The target is a DUF4286 family protein.

Target sequence: MAKGIFLVENSPCSPEREAEFNQWYDEVHLPEMCAVEGVVSARRFAGAAGEMTYVTVYELEADDLDGVRAAISAAAVNGDIHMSDSIRKDPPSRFRILRTIGEYAPDQA

Starting minibinder sequence: MSEDEEKRRKMKERLEFLKEILEKVKKGKKSKEEKKELLEEVRGMVDDFFFGNMGDIPEDLREKARKVLDAKEELVEEIKKN

The predicted pose of the binder on its target:
């Protein structure tokens, strides 16, 4: 079982559409992305107030992350993902797929 | 040319470019190790295209886009087999 993340950084196209962007992300985009095989959950992060920079981290679990990479790309082509036009296109979203190579949690005693 | 037509033209050119690079890696005379390194770079370029244009690929370009994905996967399998 391989684990990793699909990391996406993007912004709403304007301050006036920020609420629309976040609502679409939470109600439409996260569920559609997590329906892709190997994408098991997602968490969203906001930058400092006024930056309008957002990061989404999708947790990936599969026998092979190359397979998840292919599945996400196929979903992008097949019309399975419905994007909002509230997303800033210039600069475009930034994204990476990264493999988990370690983790640490302190003892809870 | 409208902005939509220009965007579609650039997207078509990018897909053709990705297809050509994948074919050059497949047909090249490089070692298995060198081909794996080249594939990693080209795969990143392919992923950048599809992740960056999610939901935005015009219907008339979807078959060409799928052919690029198929070519990438065929090359991955071919390099793994050899």
């Amino acid at each position: 079982m391989a684990k990793g993340i699909f990391l996406v950084e993007n912004s709403p196209c304007s301050p006036e559409r920020e609420a629309e962007f976040n609502q679409w992300y939470d109600e439409v985009h996260l569920p559609e992305m997590c329906a892709v095989e190997g994408v098991v959950s997602a968490r969203r992060f906001a930058g400092a107030a006024g930056e309008m920079t957002y990061v989404t981290v999708y947790e990936l679990e599969a026998d092979d992350l190359d397979g998840v990479r292919a599945a996400i790309s196929a979903a992008a082509v097949n019309g399975d993902i419905h994007m909002s036009d509230s997303i800033r296109k210039d600069p475009p979203s930034r994204f990476r797929i990264l493999r988990t190579i370690g983790e640490y949690a302190p003892d809870q005693a | 040319m409208s902005e939509d037509e220009e965007k579609r033209r650039k997207m078509k050119e990018r897909l053709e470019f990705l297809k050509e690079i994948l074919e050059k890696v497949k047909k090249g005379k490089k070692s298995k190790e060198e081909k794996k390194e080249l594939l990693e770079e080209v795969r990143g370029m392919v992923d950048d295209f599809f992740f960056g244009n999610m939901g935005d690929i015009p219907e008339d370009l979807r078959e060409k886009a799928r052919k690029v994905l198929d070519a990438k996967e065929e090359l991955v399998e071919e390099i793994k087999k050899n």

Every structure and binding outcome described here is a computational prediction, not a measurement.

## Variant 1: R62K

Binder R62, in helix 3, rests against target V77. Would R62K hurt the binder's grip on the target?

Result: No, it is predicted to improve it. Lysine touches the same valine, so the contacts do not explain the gain. This variant becomes the parent for further substitutions.

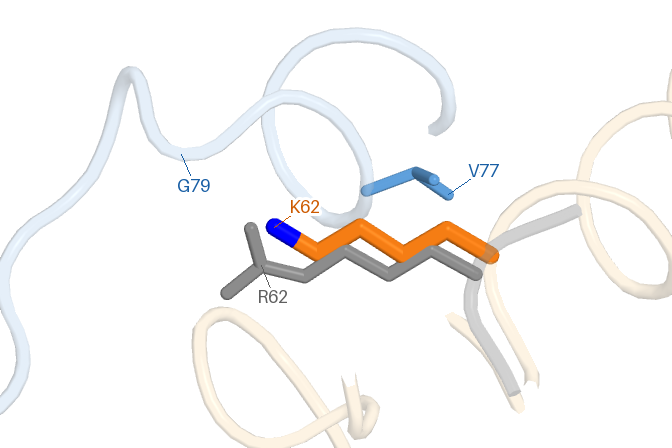
R62K near target V77 and G79, with the old side chain gray, the new one orange and target residues blue. Here and below, any dashes link polar atoms that lie close in one sampled model; the text goes by what most predictions agree on, which may be fewer bonds.

## Variant 2: K24E, R66F

Binder K24, in helix 1, has no lasting target contact; R66, in helix 3, touches target V77 and hydrogen-bonds to N78. Is binding lower or higher after K24E and R66F?

Result: Higher, by prediction, and both are kept. Phenylalanine lies against target A74, V77 and N78. Broader packing may repay the lost hydrogen bond, though neither substitution can be credited alone.

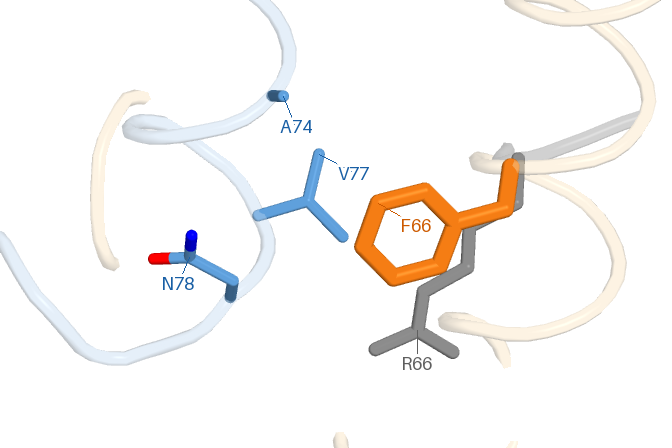
R66F beside target A74, V77 and N78.

## Variant 3: G55Y

Binder G55, in the loop after helix 2, makes a backbone-to-backbone hydrogen bond with target A76. With G55Y, would the complex be more or less stable?

Result: Far less stable in the model, which finds no reliable placement for the binder. The loop may need glycine's small size or flexibility. The parent stays.

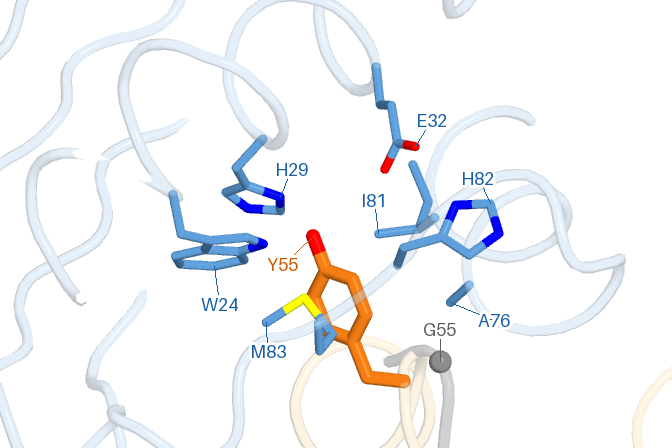
G55Y laid onto the parent's pose, near target H29, A76, I81 and M83.

## Variant 4: G52L, K80E

Binder G52, in helix 2, grazes target F95; K80, in helix 3, forms a salt bridge with target D64. What happens to binding with G52L and K80E?

Result: It likely falls sharply, so neither is kept. Leucine meets target F95, while glutamate loses the bridge and sits near target D66. Crowding or charge repulsion could be responsible.

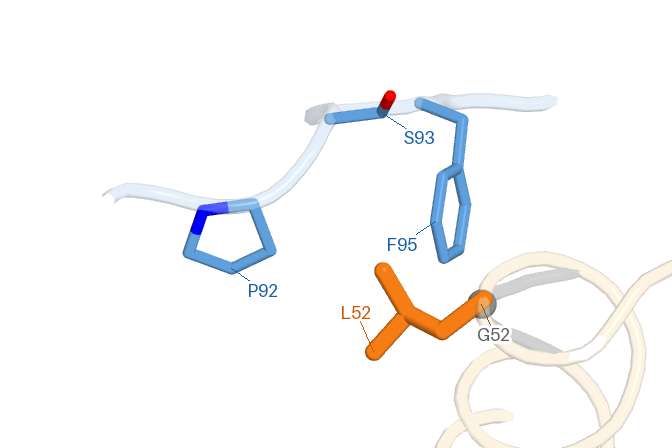
G52L beside target P92, S93 and F95.

## Variant 5: F51I

Binder F51, in helix 2, sits against the hydrophobic target residues F6, I72, F95 and I97. Would F51I weaken the grip?

Result: No, the predicted grip improves, and F51I is carried forward. Isoleucine trades target I97 for S73. Binder D47 gains a hydrogen bond to that serine while losing its salt bridge with target R69. The smaller, branched side chain may let the helix settle better.

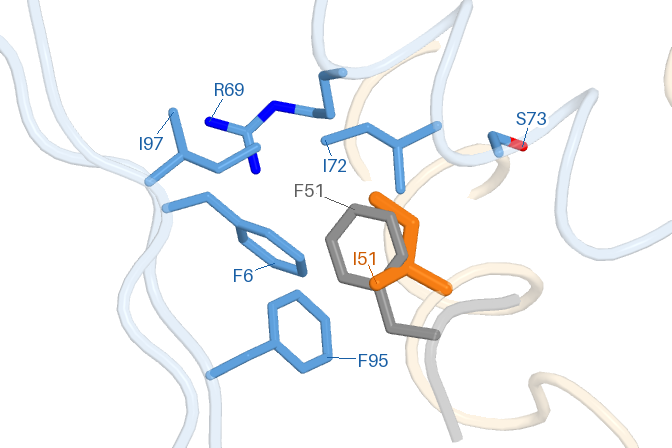
F51I among target F6, I72, S73, F95 and I97.

## Variant 6: K10E, F66R, E78I

Binder F66 now touches target V77 and N78; binder K10 (helix 1) and E78 (helix 3) have no steady target partners. Is binding lower or higher after K10E, F66R and E78I?

Result: Higher, as computed, and all three join the parent. Arginine regains its hydrogen bond to target N78, and binder E40 gains a salt bridge with target R69. Swaps in both directions at binder position 66 accompany gains, each alongside other substitutions, so neither residue is shown to be superior.

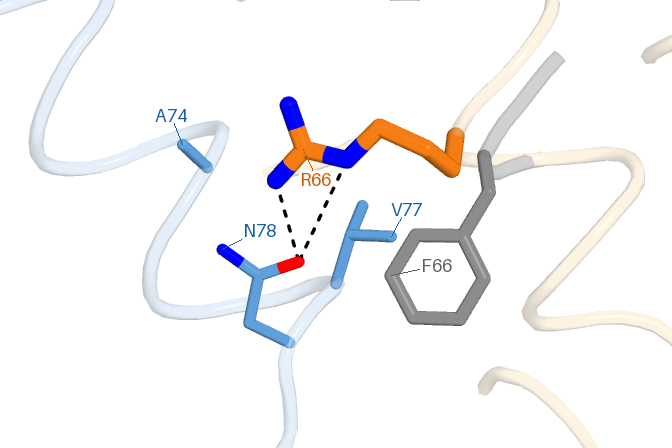
F66R beside target A74, V77 and N78.

## Variant 7: M54Y, L69E, K80E

Binder loop residue M54 nestles among target M33, A76, I81 and M83. In binder helix 3, L69 covers target S73, A74 and V77, while K80 now lacks a steady contact. Would M54Y, L69E and K80E make the complex more or less stable?

Result: Much less stable, by prediction; the parent stays. Tyrosine loses target M33, binder E69 loses target S73, and binder E80 finds no partner. A rigid ring may fit poorly, and charge beside nonpolar residues may be costly.

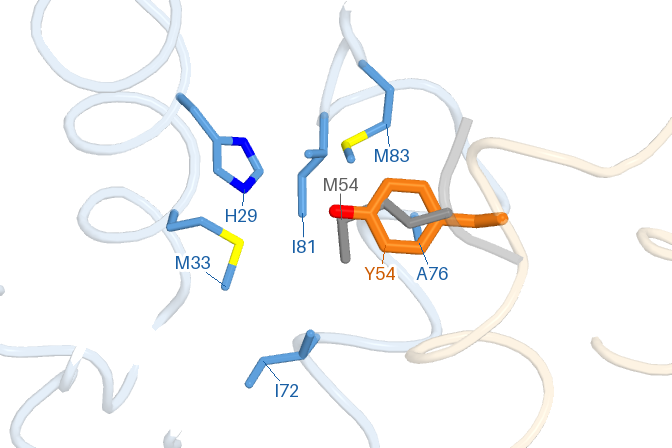
M54Y among target M33, A76, I81 and M83.

## Variant 8: R43S, F50Y, R66N

In binder helix 2, R43 forms a salt bridge with target D66 and F50 leans on target V77. Binder R66 hydrogen-bonds to target N78. What happens to binding with R43S, F50Y and R66N?

Result: It likely drops steeply, and the set is discarded. Tyrosine adds contact with target S73, but the bridge and hydrogen bond disappear, plausibly because serine and asparagine are too short.

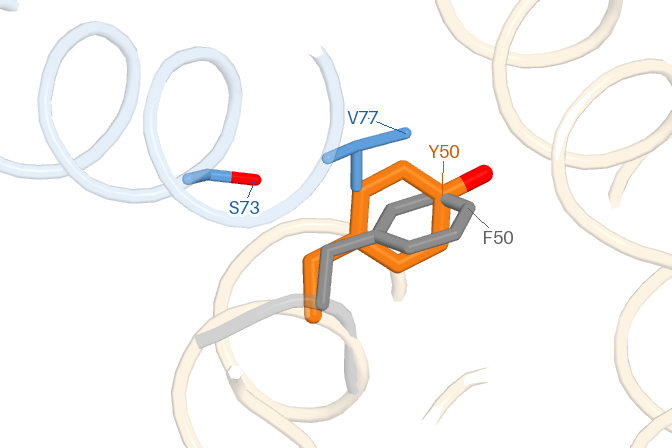
F50Y beside target S73 and V77.

## Variant 9: D47A

Binder D47, in helix 2, touches target A70 and hydrogen-bonds to S73. Would D47A hurt the grip?

Result: Yes, predicted binding weakens greatly, so aspartate stays. Alanine touches target R69 instead, and binder E40 and D48 lose their salt bridges to that arginine. Aspartate appears to support a wider polar network.

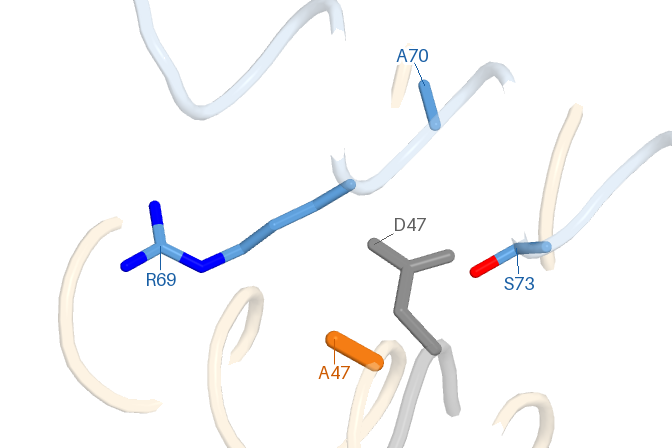
D47A beside target R69, A70 and S73.

## Variant 10: E40A, R43E, D48Q

In binder helix 2, E40 and D48 pair with target R69, and R43 with target D66. E40 also lies near that aspartate, while D48 touches target F95. Is binding lower or higher after E40A, R43E and D48Q?

Result: Far lower in the model; none is kept. Of these contacts, only glutamine's with target F95 remains. Losing the complementary charges probably explains the fall.

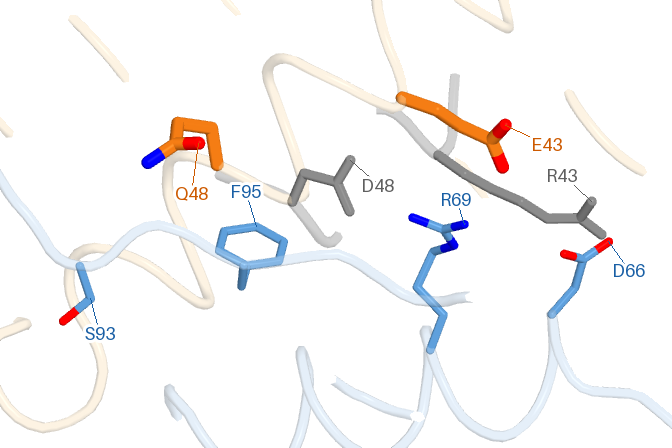
D48Q and R43E near target D66, R69 and F95.

## Variant 11: E40R, D48N, I51F

Binder E40 and D48 bridge to target R69, while binder I51 contacts target F6, I72, S73 and F95. With E40R, D48N and I51F, would the complex be more or less stable?

Result: Far less stable, as modelled; the parent stands. The new arginine and asparagine hold no steady contacts, and phenylalanine exchanges target S73 for I97. Lost charge pairing and altered packing may both contribute.

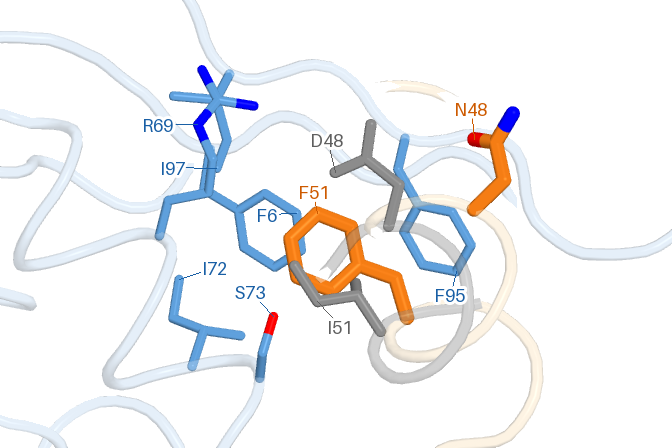
I51F and D48N near target F6, R69, I72 and F95.

## Variant 12: E40K, D48A

Binder E40 and D48 both offer negative charge to target R69. What happens to binding with E40K and D48A?

Result: It likely goes down, so both acids stay. Lysine finds no partner and alanine only brushes target F95, suggesting again that the salt bridges matter.

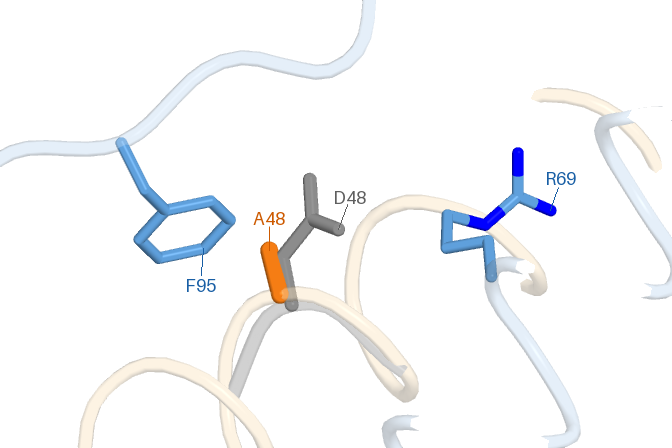
D48A beside target R69 and F95.

## Variant 13: R66G

Binder R66 reaches from helix 3 to hydrogen-bond with target N78. Would R66G loosen the grip?

Result: Yes, binding is expected to weaken, and arginine stays. Glycine loses the bond and scarcely reaches target V77. It may also destabilize the helix.

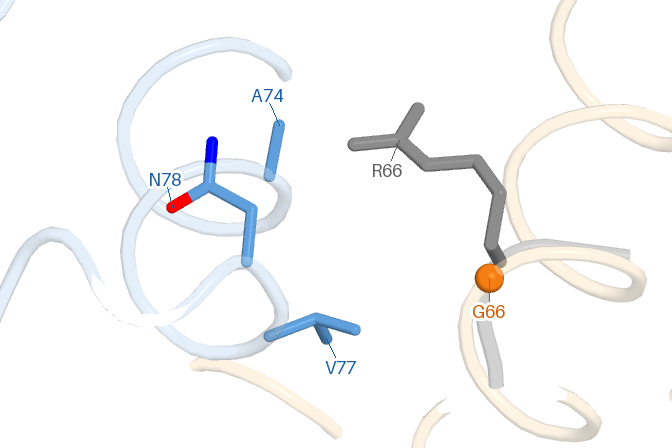
R66G beside target A74, V77 and N78.

## Variant 14: I51F

Binder I51 fits against target F6, I72, S73 and F95. Is binding lower or higher after I51F alone?

Result: Much lower, by prediction, so isoleucine stays. The ring reaches target I97 but leaves S73. Target R69 pairs with binder D47 in place of E40 and lies near binder R43, a like charge. Extra bulk seems to disturb the neighboring charge network, consistent with variant 5.

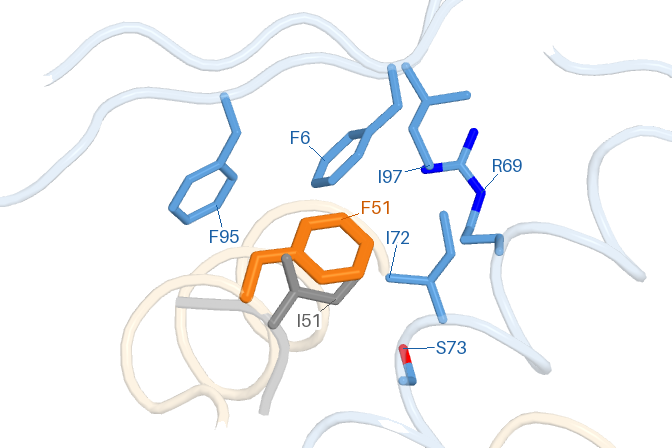
I51F among target F6, R69, I72, S73, F95 and I97.

## Variant 15: D48Q

Binder D48 pairs with target R69 and touches F95. Would D48Q leave the complex more or less stable?

Result: Far less stable in the prediction; the parent is unchanged. Neutral glutamine still touches target F95, but target R69 loses its bridges to binder positions 48 and 40. The negative charge probably matters, although the contacts do not explain why variant 12 suffers less.

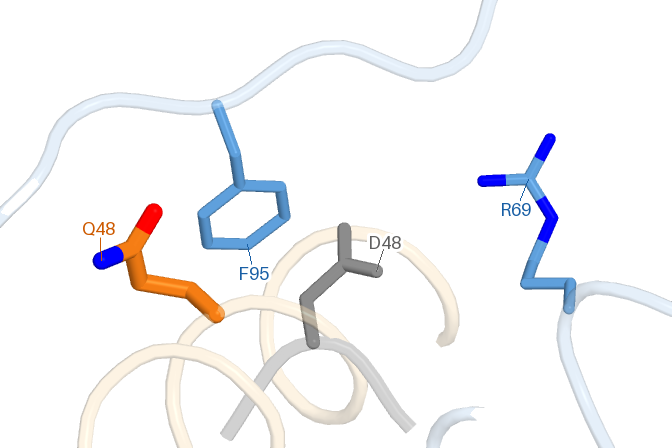
D48Q beside target R69 and F95.

## Variant 16: A65L

Binder A65, in helix 3, sits against target V77. What happens to binding with A65L?

Result: It likely plunges, and alanine stays. No trustworthy bound arrangement emerges, so new contacts cannot be read. Leucine may be too large for the space.

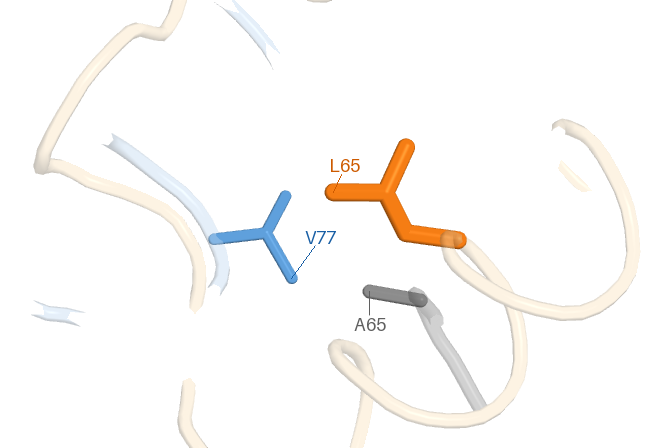
A65L beside target V77.

## Variant 17: G55W, R66L

Binder G55 now just skims target M83, and binder R66 hydrogen-bonds to target N78. Would G55W and R66L hurt the grip?

Result: Yes, severely in the model; neither is kept. Tryptophan touches target A76, I81 and M83 and hydrogen-bonds to the I81 backbone, while leucine meets target A74, V77 and N78. However, the binder shifts, and its E40 loses target R69. Accommodating bulk in the loop may cost more than the new contacts return.

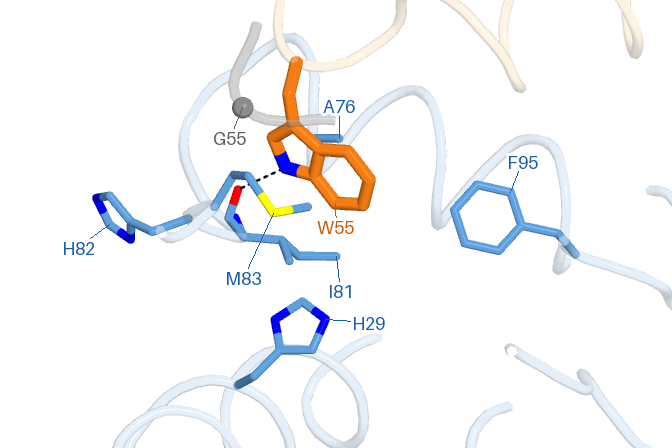
G55W among target A76, I81 and M83.

## Variant 18: I51V

Binder I51 contacts target F6, I72, S73 and F95. Is binding lower or higher after I51V, which removes one carbon?

Result: Far lower, as computed, so the parent stays. Valine touches the same residues, but binder E40, A65 and L69 lose contact with target R69, V77 and S73, respectively. Slight underfilling may change how the binder sits.

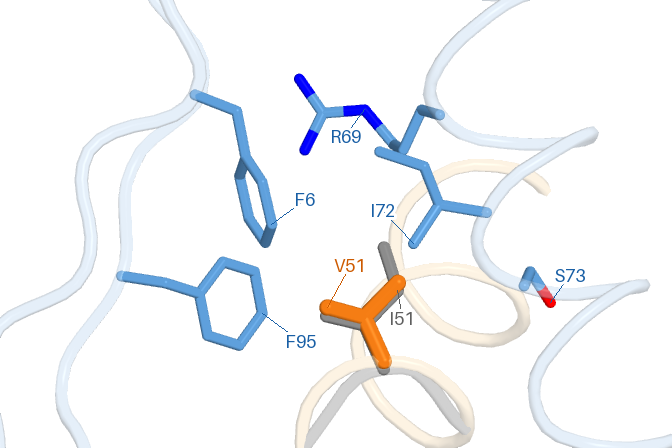
I51V among target F6, I72, S73 and F95.

## What the target favors

The best design is variant 6, predicted to bind far better than the start. It carries K10E, K24E, F51I, R62K and E78I.

Final sequence: MSEDEEKRREMKERLEFLKEILEEVKKGKKSKEEKKELLEEVRGMVDDFFIGNMGDIPEDLKEKARKVLDAKEELVEIIKKN

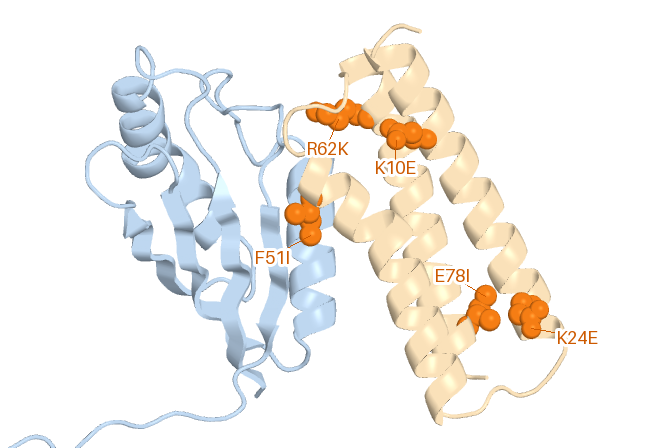
The final complex, with the target pale blue, the binder pale orange and side chains that differ from the start as orange spheres.

The predictions favor closely sized hydrophobic side chains. Against target F6, I72 and F95, binder position 51 does better with isoleucine than with phenylalanine or valine. Binder M54 fits among target M33, A76, I81 and M83, while binder F50, A65 and L69 surround target V77, though M54, F50 and L69 are only changed alongside other residues. Lysine is preferred to arginine at binder position 62.

Around this core, the predictions favor complementary polar groups: binder D48, and probably E40, facing target R69; binder D47 hydrogen-bonding to target S73; and, less certainly, binder R43 facing target D66. Binder position 66 appears to suit a side chain that reaches target N78, as arginine and phenylalanine do.

They disfavor removing the helix 2 acids, putting glycine at binder position 66, or adding bulk at binder G55 and A65. Extra contacts alone do not ensure better predicted binding.